# Editing a minibinder against a FERM domain-containing protein

The target was a FERM domain-containing protein from Digenea, and the sequence used may be just one domain of it. The site was mostly loop, with some strand and helix at its edges.

Target sequence: MNKKCIDVDVVLLDSTTRCFHLLPRSPGHELYTMVVEHLQLVEYDYFDLEYINKDGLHCWLDHSKAINKQINISKRFLYSFVVKFYTPHPNLLEDELTRYLFALQIKIDLRSGRLQCSESTAALLAAFIVQGKK

Starting design, an 80-residue minibinder: MDLERVVDEILRDGRVAAEVGGEEVIIILQGDNIYVYASPDEGEEVLIMRYSASASSEEELREALREAIRDLAAFLRKLN

This is the structural model for those sequences.
């Protein structure tokens, strides 16, 4: 029986939020694995979890550190599941889900101003959208 | 690759061309962000990483650059 489980919310790239239930001393990697399994994501090495700390700075999940040692668990806490790395060779991606998630991340970053809309960025987005369509 | 020389060049020029993890990349520090582009074909730039470089001191910024480059190198070696 999980007498002291905590709830952690994760914003996914489709803008939905999913709640995951962990023990406070679970390593961060357990949360990451739960999200990857939920998405049935095979090519997971491109993706990670981030949060915003109390100073407003973006932080990556510490996979080895207990959740209660890296976030304040007294409130519902929010991570975002995001692309950490893209591939320099997008034609070699095996899974359509990966291409789709990359396109979603690029769109989010363009809308937020974290990426500038250069010709190369627009071409990359177009390439992921075309290759990801069935 | 000489990590300290690459970091010094980024801080001096705002950018550097380097080989990381077997890929030729351009690393750009702009505002609070580190952007990395690969150039698989001449004239093409492919974004492969965006890292936050939020730092309150030059030494924290240097460490953020080191971590970003180390993480990128490890990732790219895994791809090869």
């Amino acid at each position: 029986m999980n007498k002291k489980c905590i709830d952690v919310d994760v914003v996914l790239l489709d803008s939905t939020t999913r709640c995951f239930h962990l023990l406070p001393r679970s390593p961060g990697h357990e949360l990451y694995t739960m999200v990857v399994e939920h998405l049935q994501l095979v090519e997971y090495d491109y993706f990670d979890l981030e949060y915003i700390n109390k100073d407003g700075l973006h932080c990556w999940l510490d996979h080895s550190k207990a959740i209660n040692k890296q976030i304040n668990i007294s409130k519902r806490f929010l991570y975002s599941f995001v692309v950490k790395f893209y591939t320099p060779h997008p034609n070699l991606l095996e899974d359509e889900l990966t291409r789709y998630l990359f396109a979603l991340q690029i769109k989010i970053d363009l809308r937020s101003g974290r990426l500038q809309c250069s010709e190369s960025t627009a071409a990359l987005l177009a390439a992921f959208i075309v290759q990801g369509k069935k | 690759m000489d990590l300290e020389r690459v970091v010094d060049e980024i801080l001096r020029d705002g950018r550097v061309a380097a080989e990381v993890g077997g890929e030729e990349v351009i690393i750009i520090l702009q505002g609070d962000n580190i952007y990395v582009y690969a150039s698989p074909d001449e004239g093409e730039e492919v974004l492969i990483m965006r890292y936050s470089a939020s730092a309150s001191s030059e030494e924290e910024l240097r460490e953020a650059l080191r971590e970003a480059i180390r993480d990128l190198a490890a990732f790219l070696r895994k791809l090869n």

All structures and binding outcomes here were computed predictions, and none was measured in an experiment.

At the start, the binder's fourth strand lay along the target loop running from Lys84 to Pro88. Its second helix covered target Phe85 and Tyr46, and binder Lys78 formed a salt bridge with target Asp45. Each trial edited the best design so far, called the parent, and was compared with it.

## The strand and helix around target Phe85

The first trial put valine in place of Ile48 and tyrosine in place of Phe75. Binder Ile48, on the fourth strand, shared a backbone hydrogen bond with target Tyr86 and rested against Tyr86 and Pro88. Binder Phe75, on the second helix, lay against target Tyr46 and Phe85.

The bottom line was essentially unchanged predicted binding, so the parent stayed. Val48 kept the backbone bond but stopped packing against Tyr86, while Tyr75 kept both aromatic partners and added a hydrogen bond to the Tyr86 backbone. Contacts also came and went elsewhere, and the gains may have offset the losses.

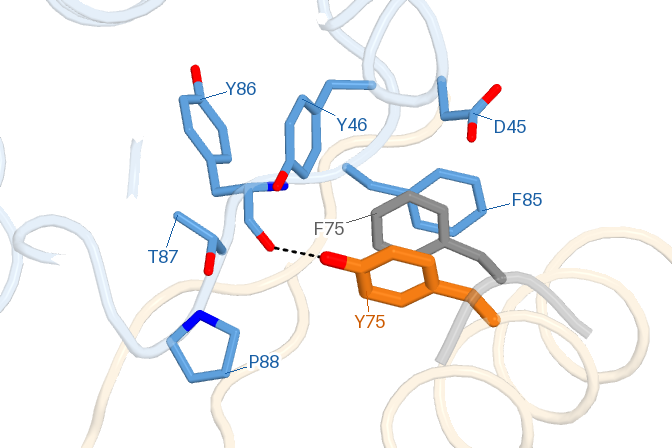
Tyrosine in place of Phe75 near target Tyr46, Phe85 and Tyr86, with the old side chain gray, the new one orange and target residues blue. Here and below, any dashes link polar atoms that lie close in one sampled model; the text follows the consensus of the predictions, so the two can differ.

Next came tyrosine in place of Leu72, a second-helix residue that touched target Phe85. Set against the parent, the variant was predicted to bind less well and was dropped. Tyr72 still met Phe85, but binder Leu47 traded target Leu115 for Thr87, and binder Ile48 lost target Pro88. The larger ring may have nudged the neighbouring strand.

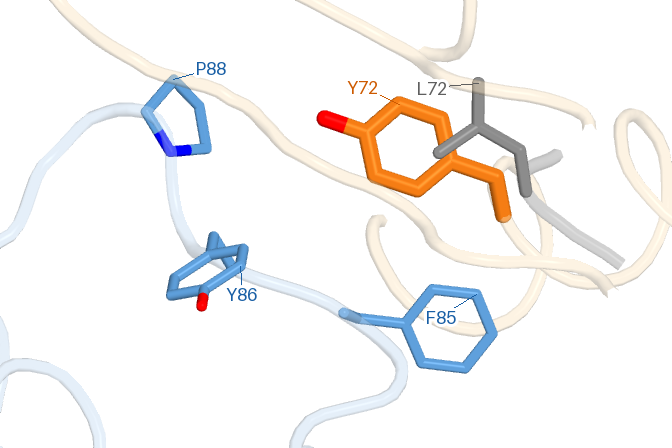
Tyrosine in place of Leu72, with target Phe85, Tyr86 and Pro88.

## Charged residues along the interface

Asparagine went in place of Glu45, a binder loop residue that only grazed target Ser120. The prediction marked this as probably a worse binder, and it was not kept. Asn45 made a backbone hydrogen bond to Ser120, but binder Glu44 now sat against target Glu119. Two negative charges so close together may have cost more than the bond repaid.

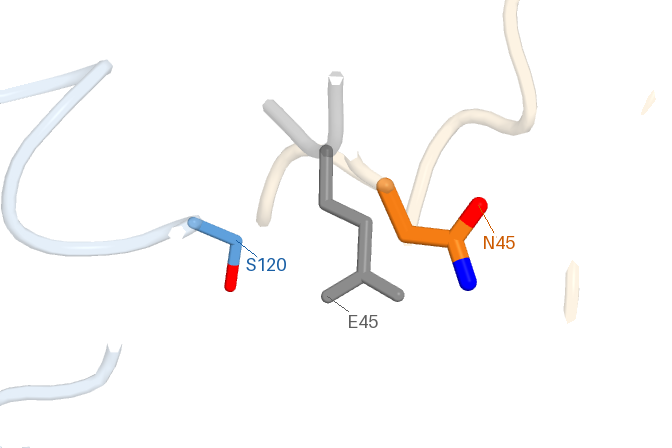
Asparagine in place of Glu45, with target Ser120.

Another trial put asparagine in place of Asp71, which leaned on target Phe85 from the second helix. Following this edit, the binder was expected to bind more weakly, so Asp71 stayed. Asn71 only brushed target Lys84 and Phe85, although binder Arg50 gained hydrogen bonds to the backbone of target Val83 and Lys84. Removing a negative charge near the lysine was a plausible cause.

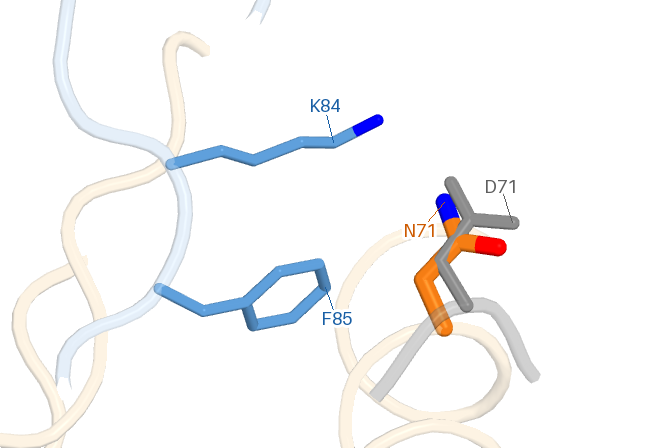
Asparagine in place of Asp71, with target Lys84 and Phe85.

Glutamate was then tried in place of Arg50, a fourth-strand residue that lay against target Arg114 despite their shared positive charge. All told, the variant was predicted to bind far more weakly and was discarded. It could not be placed reliably on the target, so there were no new contacts to read. Target Asp109 was also nearby and may have repelled the glutamate, a reminder to inspect the whole neighbourhood before reversing a charge.

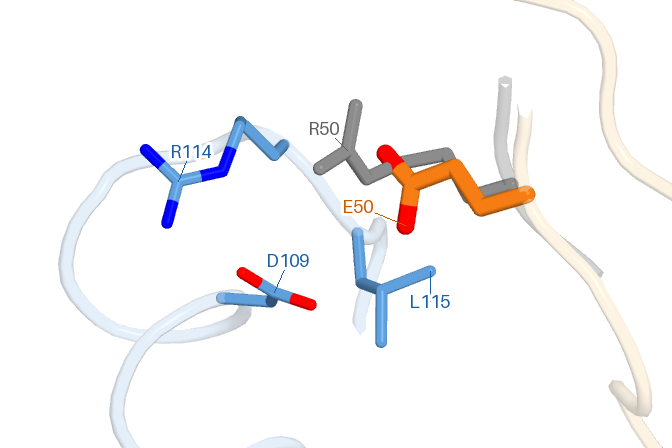
Glutamate in place of Arg50, overlaid on the parent's pose, with target Asp109, Arg114 and Leu115.

## Packing against the target's rings

One trial combined isoleucine in place of Glu23 with tyrosine in place of Leu72. Binder Glu23, on the second strand, touched target Pro88 and hydrogen-bonded to His89, while Leu72 touched target Phe85.

The bottom line was poorer predicted binding, and neither edit was carried forward. Ile23 lost the hydrogen bond and hardly reached Pro88. Tyr72 stayed on Phe85, but several packing contacts elsewhere disappeared. Since Tyr72 had already been unfavourable alone, the isoleucine's share was unclear.

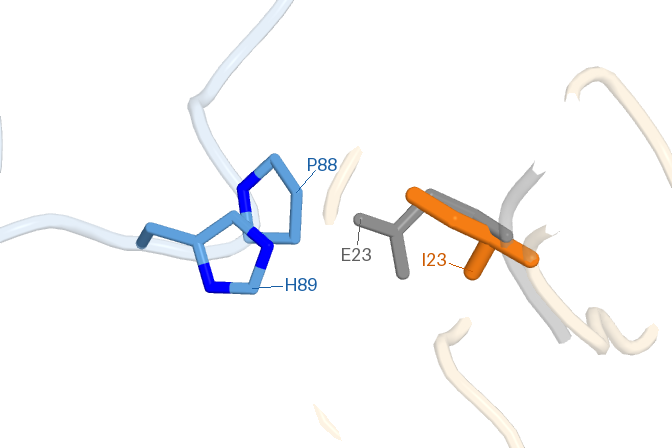
Isoleucine in place of Glu23, with target Pro88 and His89.

The next pair was arginine in place of Tyr51 and methionine in place of Phe75. Binder Tyr51, on the fourth strand, rested on target Trp60 and Lys84, and Phe75 bridged target Tyr46 and Phe85. Compared with the parent, modelled binding was far inferior, and the pair was rejected. No dependable bound arrangement emerged. Removing two aromatic rings may have stripped away too much packing, but this trial could not separate the edits.

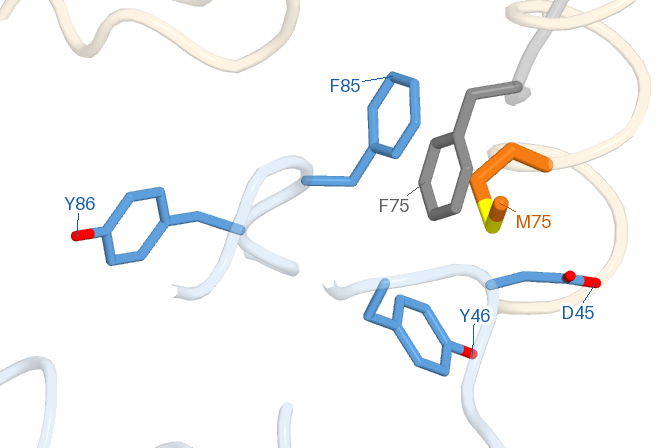
Methionine in place of Phe75, with target Asp45, Tyr46, Phe85 and Tyr86.

Alanine in place of Phe75 changed only the residue facing target Tyr46 and Phe85. The prediction read as probably a much worse binder, and the parent stood. The variant found no convincing position on the target. A methyl group presumably could not fill the space between those aromatic residues, which suggested that the binder's ring was an anchor.

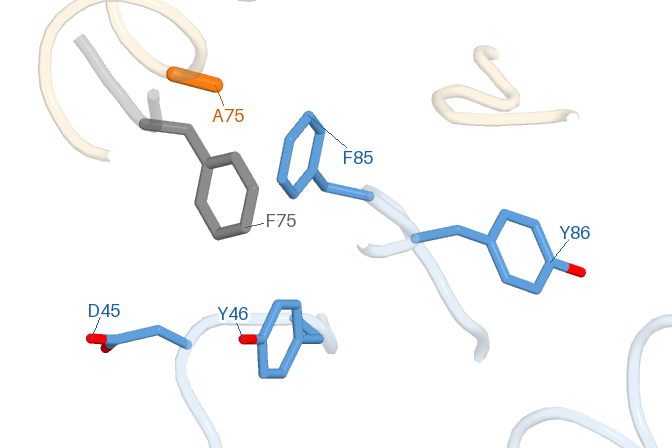
Alanine in place of Phe75, with target Asp45, Tyr46, Phe85 and Tyr86.

## The fourth strand and its neighbours

Methionine in place of Ile48 came together with valine in place of Leu79. Ile48 contacted target Tyr86 and Pro88, and Leu79, at the end of the second helix, contacted target Tyr46. Following these edits, computed binding was weaker, and both were dropped.

Met48 held the backbone bond and Pro88 but no longer packed against Tyr86. Val79 made no lasting contact, and binder Glu23 and Leu76 both lost Pro88. Thinner packing was the likely cause, though either edit could have been responsible.

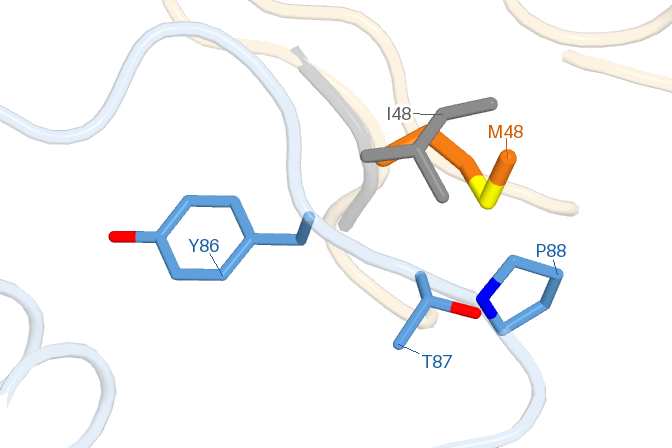
Methionine in place of Ile48, with target Tyr86, Thr87 and Pro88.

Then came leucine in place of Ile48 with aspartate in place of Ser52. Ile48 again started against target Tyr86 and Pro88, while Ser52, farther along the strand, just skimmed target His58. All told, this variant was predicted to bind more strongly, and it became the parent.

Leu48 kept the backbone bond to Tyr86 and packed against target Thr87 and Pro88, and Asp52 settled against His58. Leucine's different branching may have suited the loop, and a carboxylate can pair favourably with histidine. Neither edit was tested alone, so the credit belonged to the pair.

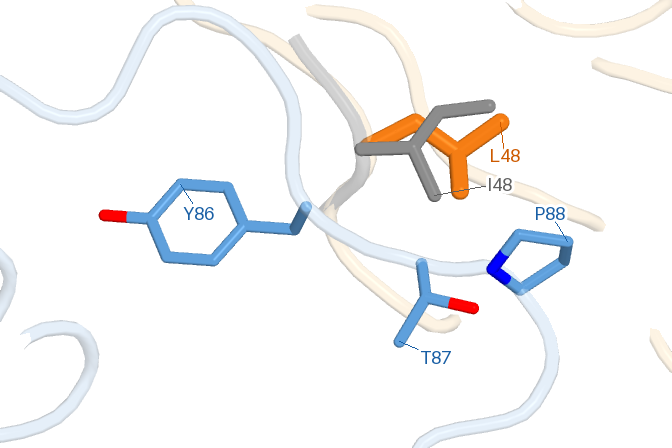
Leucine in place of Ile48, with target Tyr86, Thr87 and Pro88.

On this parent, serine went in place of Glu44 and tryptophan in place of Arg50. Binder Glu44, in a loop, lightly touched target Ser120 and Ala123. Arg50 still lay against target Arg114 and here formed a salt bridge with target Asp109.

The bottom line was far poorer predicted binding, so the edits were discarded. The modelled complex was too uncertain to interpret. Tryptophan is bulky and cannot make that salt bridge, which made it the likelier cause, although the serine could have contributed.

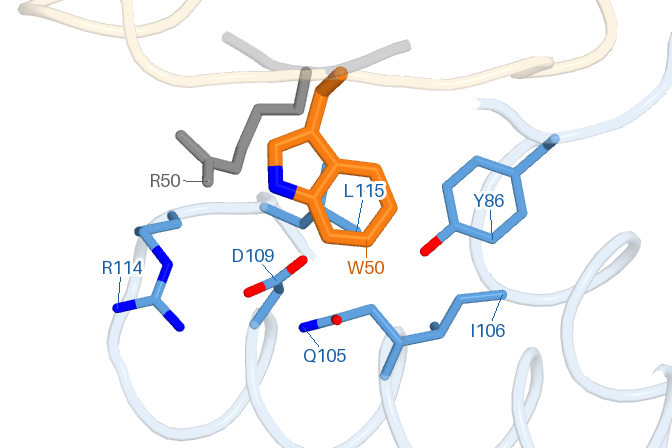
Tryptophan in place of Arg50, overlaid on the parent's pose, with target residues including Tyr86, Asp109, Arg114 and Leu115.

Glutamate in place of Arg50 was next paired with asparagine in place of Phe75. The arginine engaged target Asp109 and Arg114, and the phenylalanine touched target Asp45, Tyr46 and Phe85. Against the parent, predicted binding was much inferior, and the variant was set aside. It had no trustworthy placement. Charge reversal beside Asp109 and loss of the aromatic ring could each have hurt, in line with the earlier single edits at these positions.

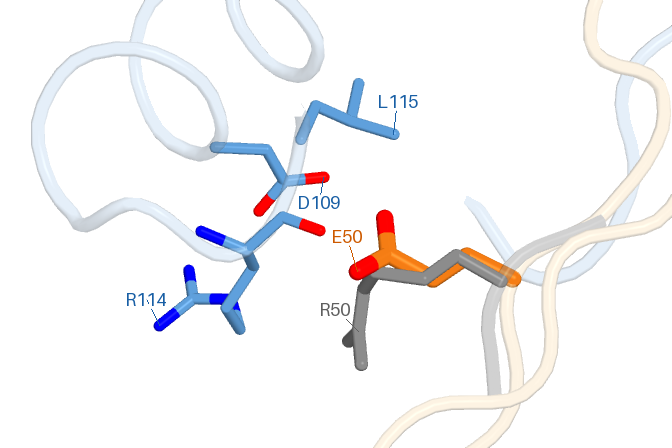
Glutamate in place of Arg50, superimposed on the parent's pose, with target Asp109, Arg114 and Leu115.

Methionine was tried in place of Leu72, the helix residue against target Phe85. The computed verdict was probably a far worse binder, so leucine stayed. Met72 still touched Phe85, and the contacts did not explain the drop. With tyrosine also disfavoured here, the position may have depended on leucine's particular shape.

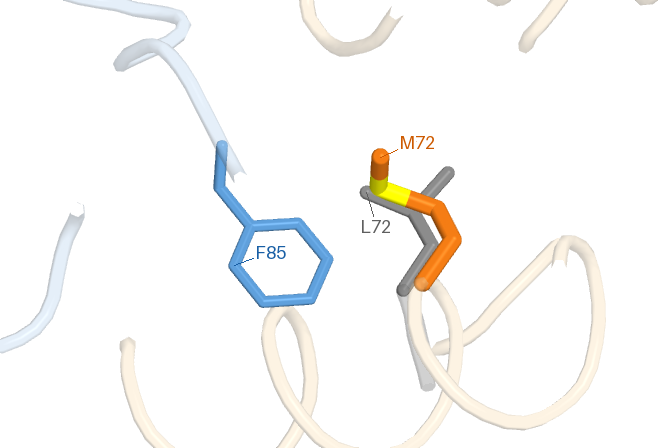
Methionine in place of Leu72, with target Phe85.

Arginine then went in place of Tyr51 on its own, replacing the ring that lay on target Trp60 and Lys84. Following this edit, the binder was predicted to bind more strongly, and it became the parent.

Arg51 stayed on Trp60, possibly gaining a cation–π interaction, the attraction between a positive group and an aromatic face. Binder Val46 gained target Pro90, binder Arg50 gained target Leu115, and binder Leu79 gained target Pro88. These gains apparently outweighed placing a positive charge near Lys84 and losing a salt bridge between that lysine and binder Asp71. In hindsight, the earlier pairing of Arg51 with Met75 had probably suffered from the methionine, though its parent was different.

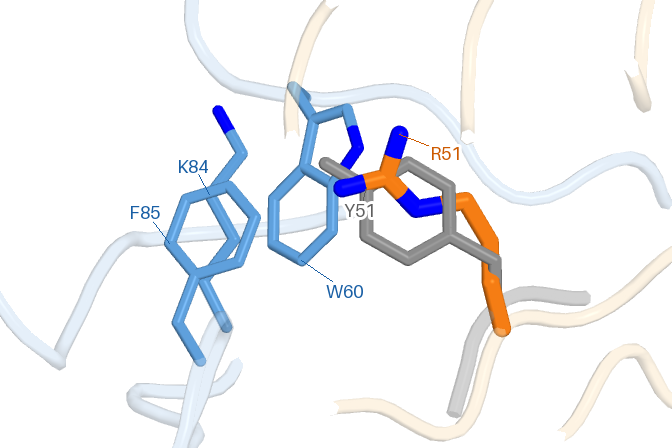
Arginine in place of Tyr51, with target Trp60, Lys84 and Phe85.

## The rim and beyond

Glycine went in place of Ala55, a binder loop residue with no consistent target contact. All told, the variant was expected to bind far more weakly and was not kept. It gave no reliable complex, so contacts offered no explanation. Glycine allows more backbone freedom and may have loosened the loop following the fourth strand.

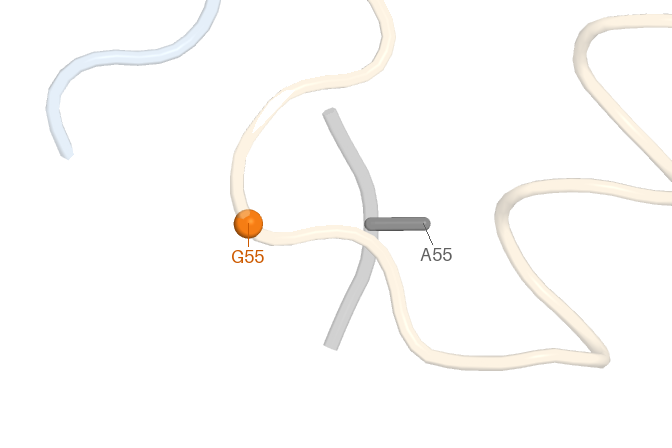
Glycine in place of Ala55, overlaid on the parent's pose, with no target residue near enough to draw.

Tyrosine was tried in place of Glu23, which in this parent touched only target Pro88. The bottom line was that predicted binding hardly moved, and the parent stayed. Tyr23 touched Pro88 and hydrogen-bonded to target His89, while binder Leu48 lost target Thr87. The exchange may have been about even.

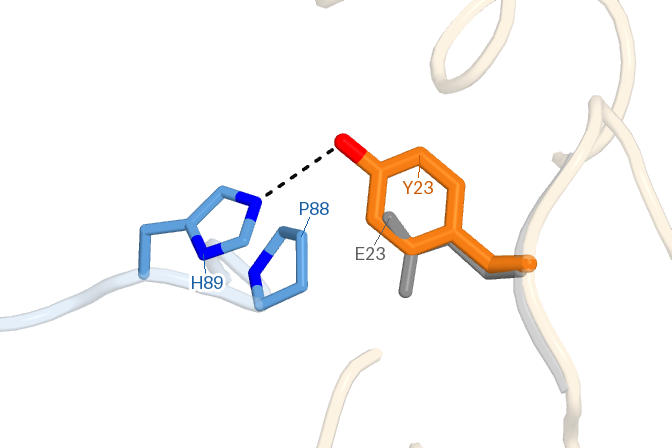
Tyrosine in place of Glu23, with target Pro88 and His89.

Asparagine in place of Glu45 came up again, with the glutamate still only grazing target Ser120. Set against the current parent, its modelled binding was indistinguishable, and it was not adopted. Asn45 made no persistent contact, and no new approach of binder Glu44 to target Glu119 appeared. That might explain why the same edit had been costly on the starting design and was tolerated here.

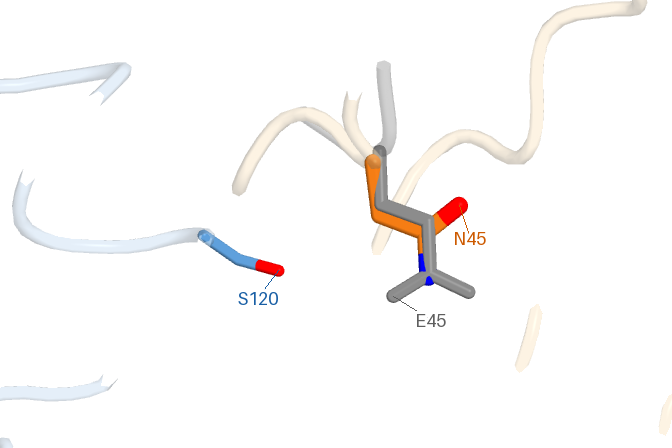
Asparagine in place of Glu45, shown with target Ser120.

Isoleucine went in place of Val46, a fourth-strand residue resting on target Pro88 and Pro90. The prediction marked it as probably neutral, so valine remained. Ile46 touched the same prolines, and its extra carbon seemed to find nothing more to cover.

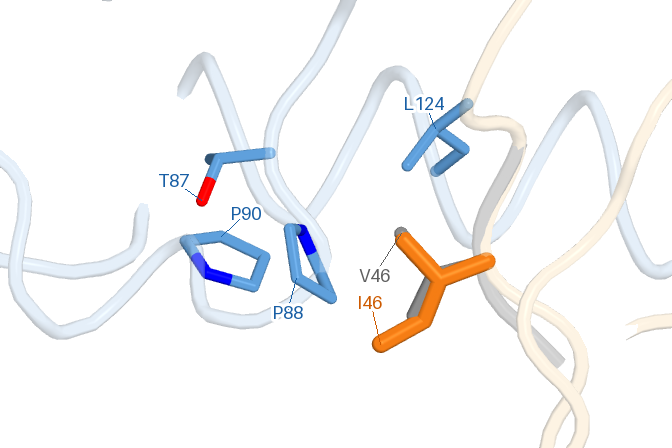
Isoleucine in place of Val46, with target Thr87, Pro88, Pro90 and Leu124.

Asparagine was put in place of Asp13, a first-helix residue with no stable contact with the target. Following this edit, the binder was predicted to bind about as strongly as before, and the parent was retained. Asn13 did not engage the target either, probably because it lay too far from the site.

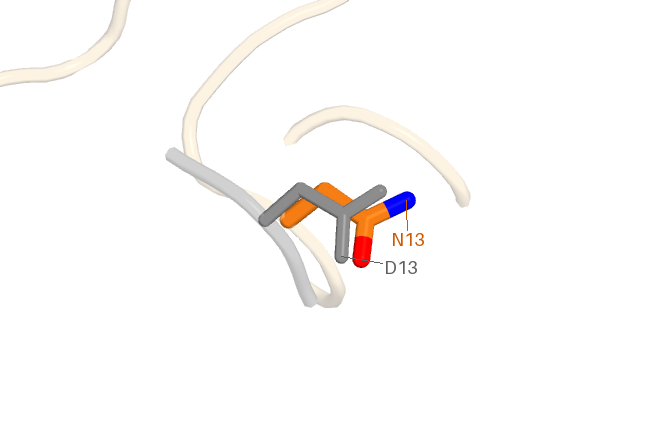
Asparagine in place of Asp13, with no target residue near enough to draw.

## The interface as a whole

The best design carried leucine in place of Ile48, arginine in place of Tyr51 and aspartate in place of Ser52. It was predicted to bind far better than the starting design, and its interface was modelled with confidence.

Final design: MDLERVVDEILRDGRVAAEVGGEEVIIILQGDNIYVYASPDEGEEVLLMRRDASASSEEELREALREAIRDLAAFLRKLN

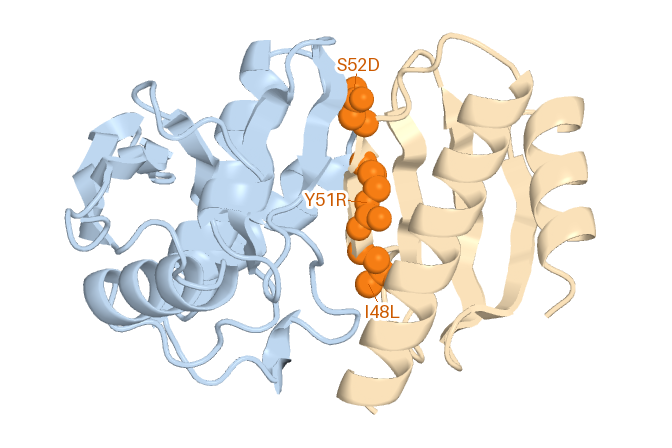
The final complex, with the target pale blue, the binder pale orange and the side chains that differ from the start as orange spheres.

The predictions favoured a binder strand held to target Tyr86 by a backbone hydrogen bond from position 48. Hydrophobic side chains at binder positions 46 to 49 covered target Phe85 to Pro88, Pro90 and Leu115. Farther along, the preferred residues were arginine at 50 for target Asp109 and arginine at 51 for target Trp60. Aspartate at 52, against target His58, was favoured jointly with leucine at 48.

On the binder's helix, they favoured phenylalanine at 75 between target Tyr46 and Phe85, with leucine at 72 and aspartate at 71 also on Phe85. Binder Tyr35, Leu76 and Lys78 contacted target Arg114, Pro88 and Asp45 respectively, but were never edited.

The predictions argued against removing the ring at binder position 75, reversing the charge at 50, neutralising 71, putting tyrosine or methionine at 72, and putting glycine at 55. Tyrosine at 23, isoleucine at 46 and asparagine at 13 were tolerated but brought no predicted gain.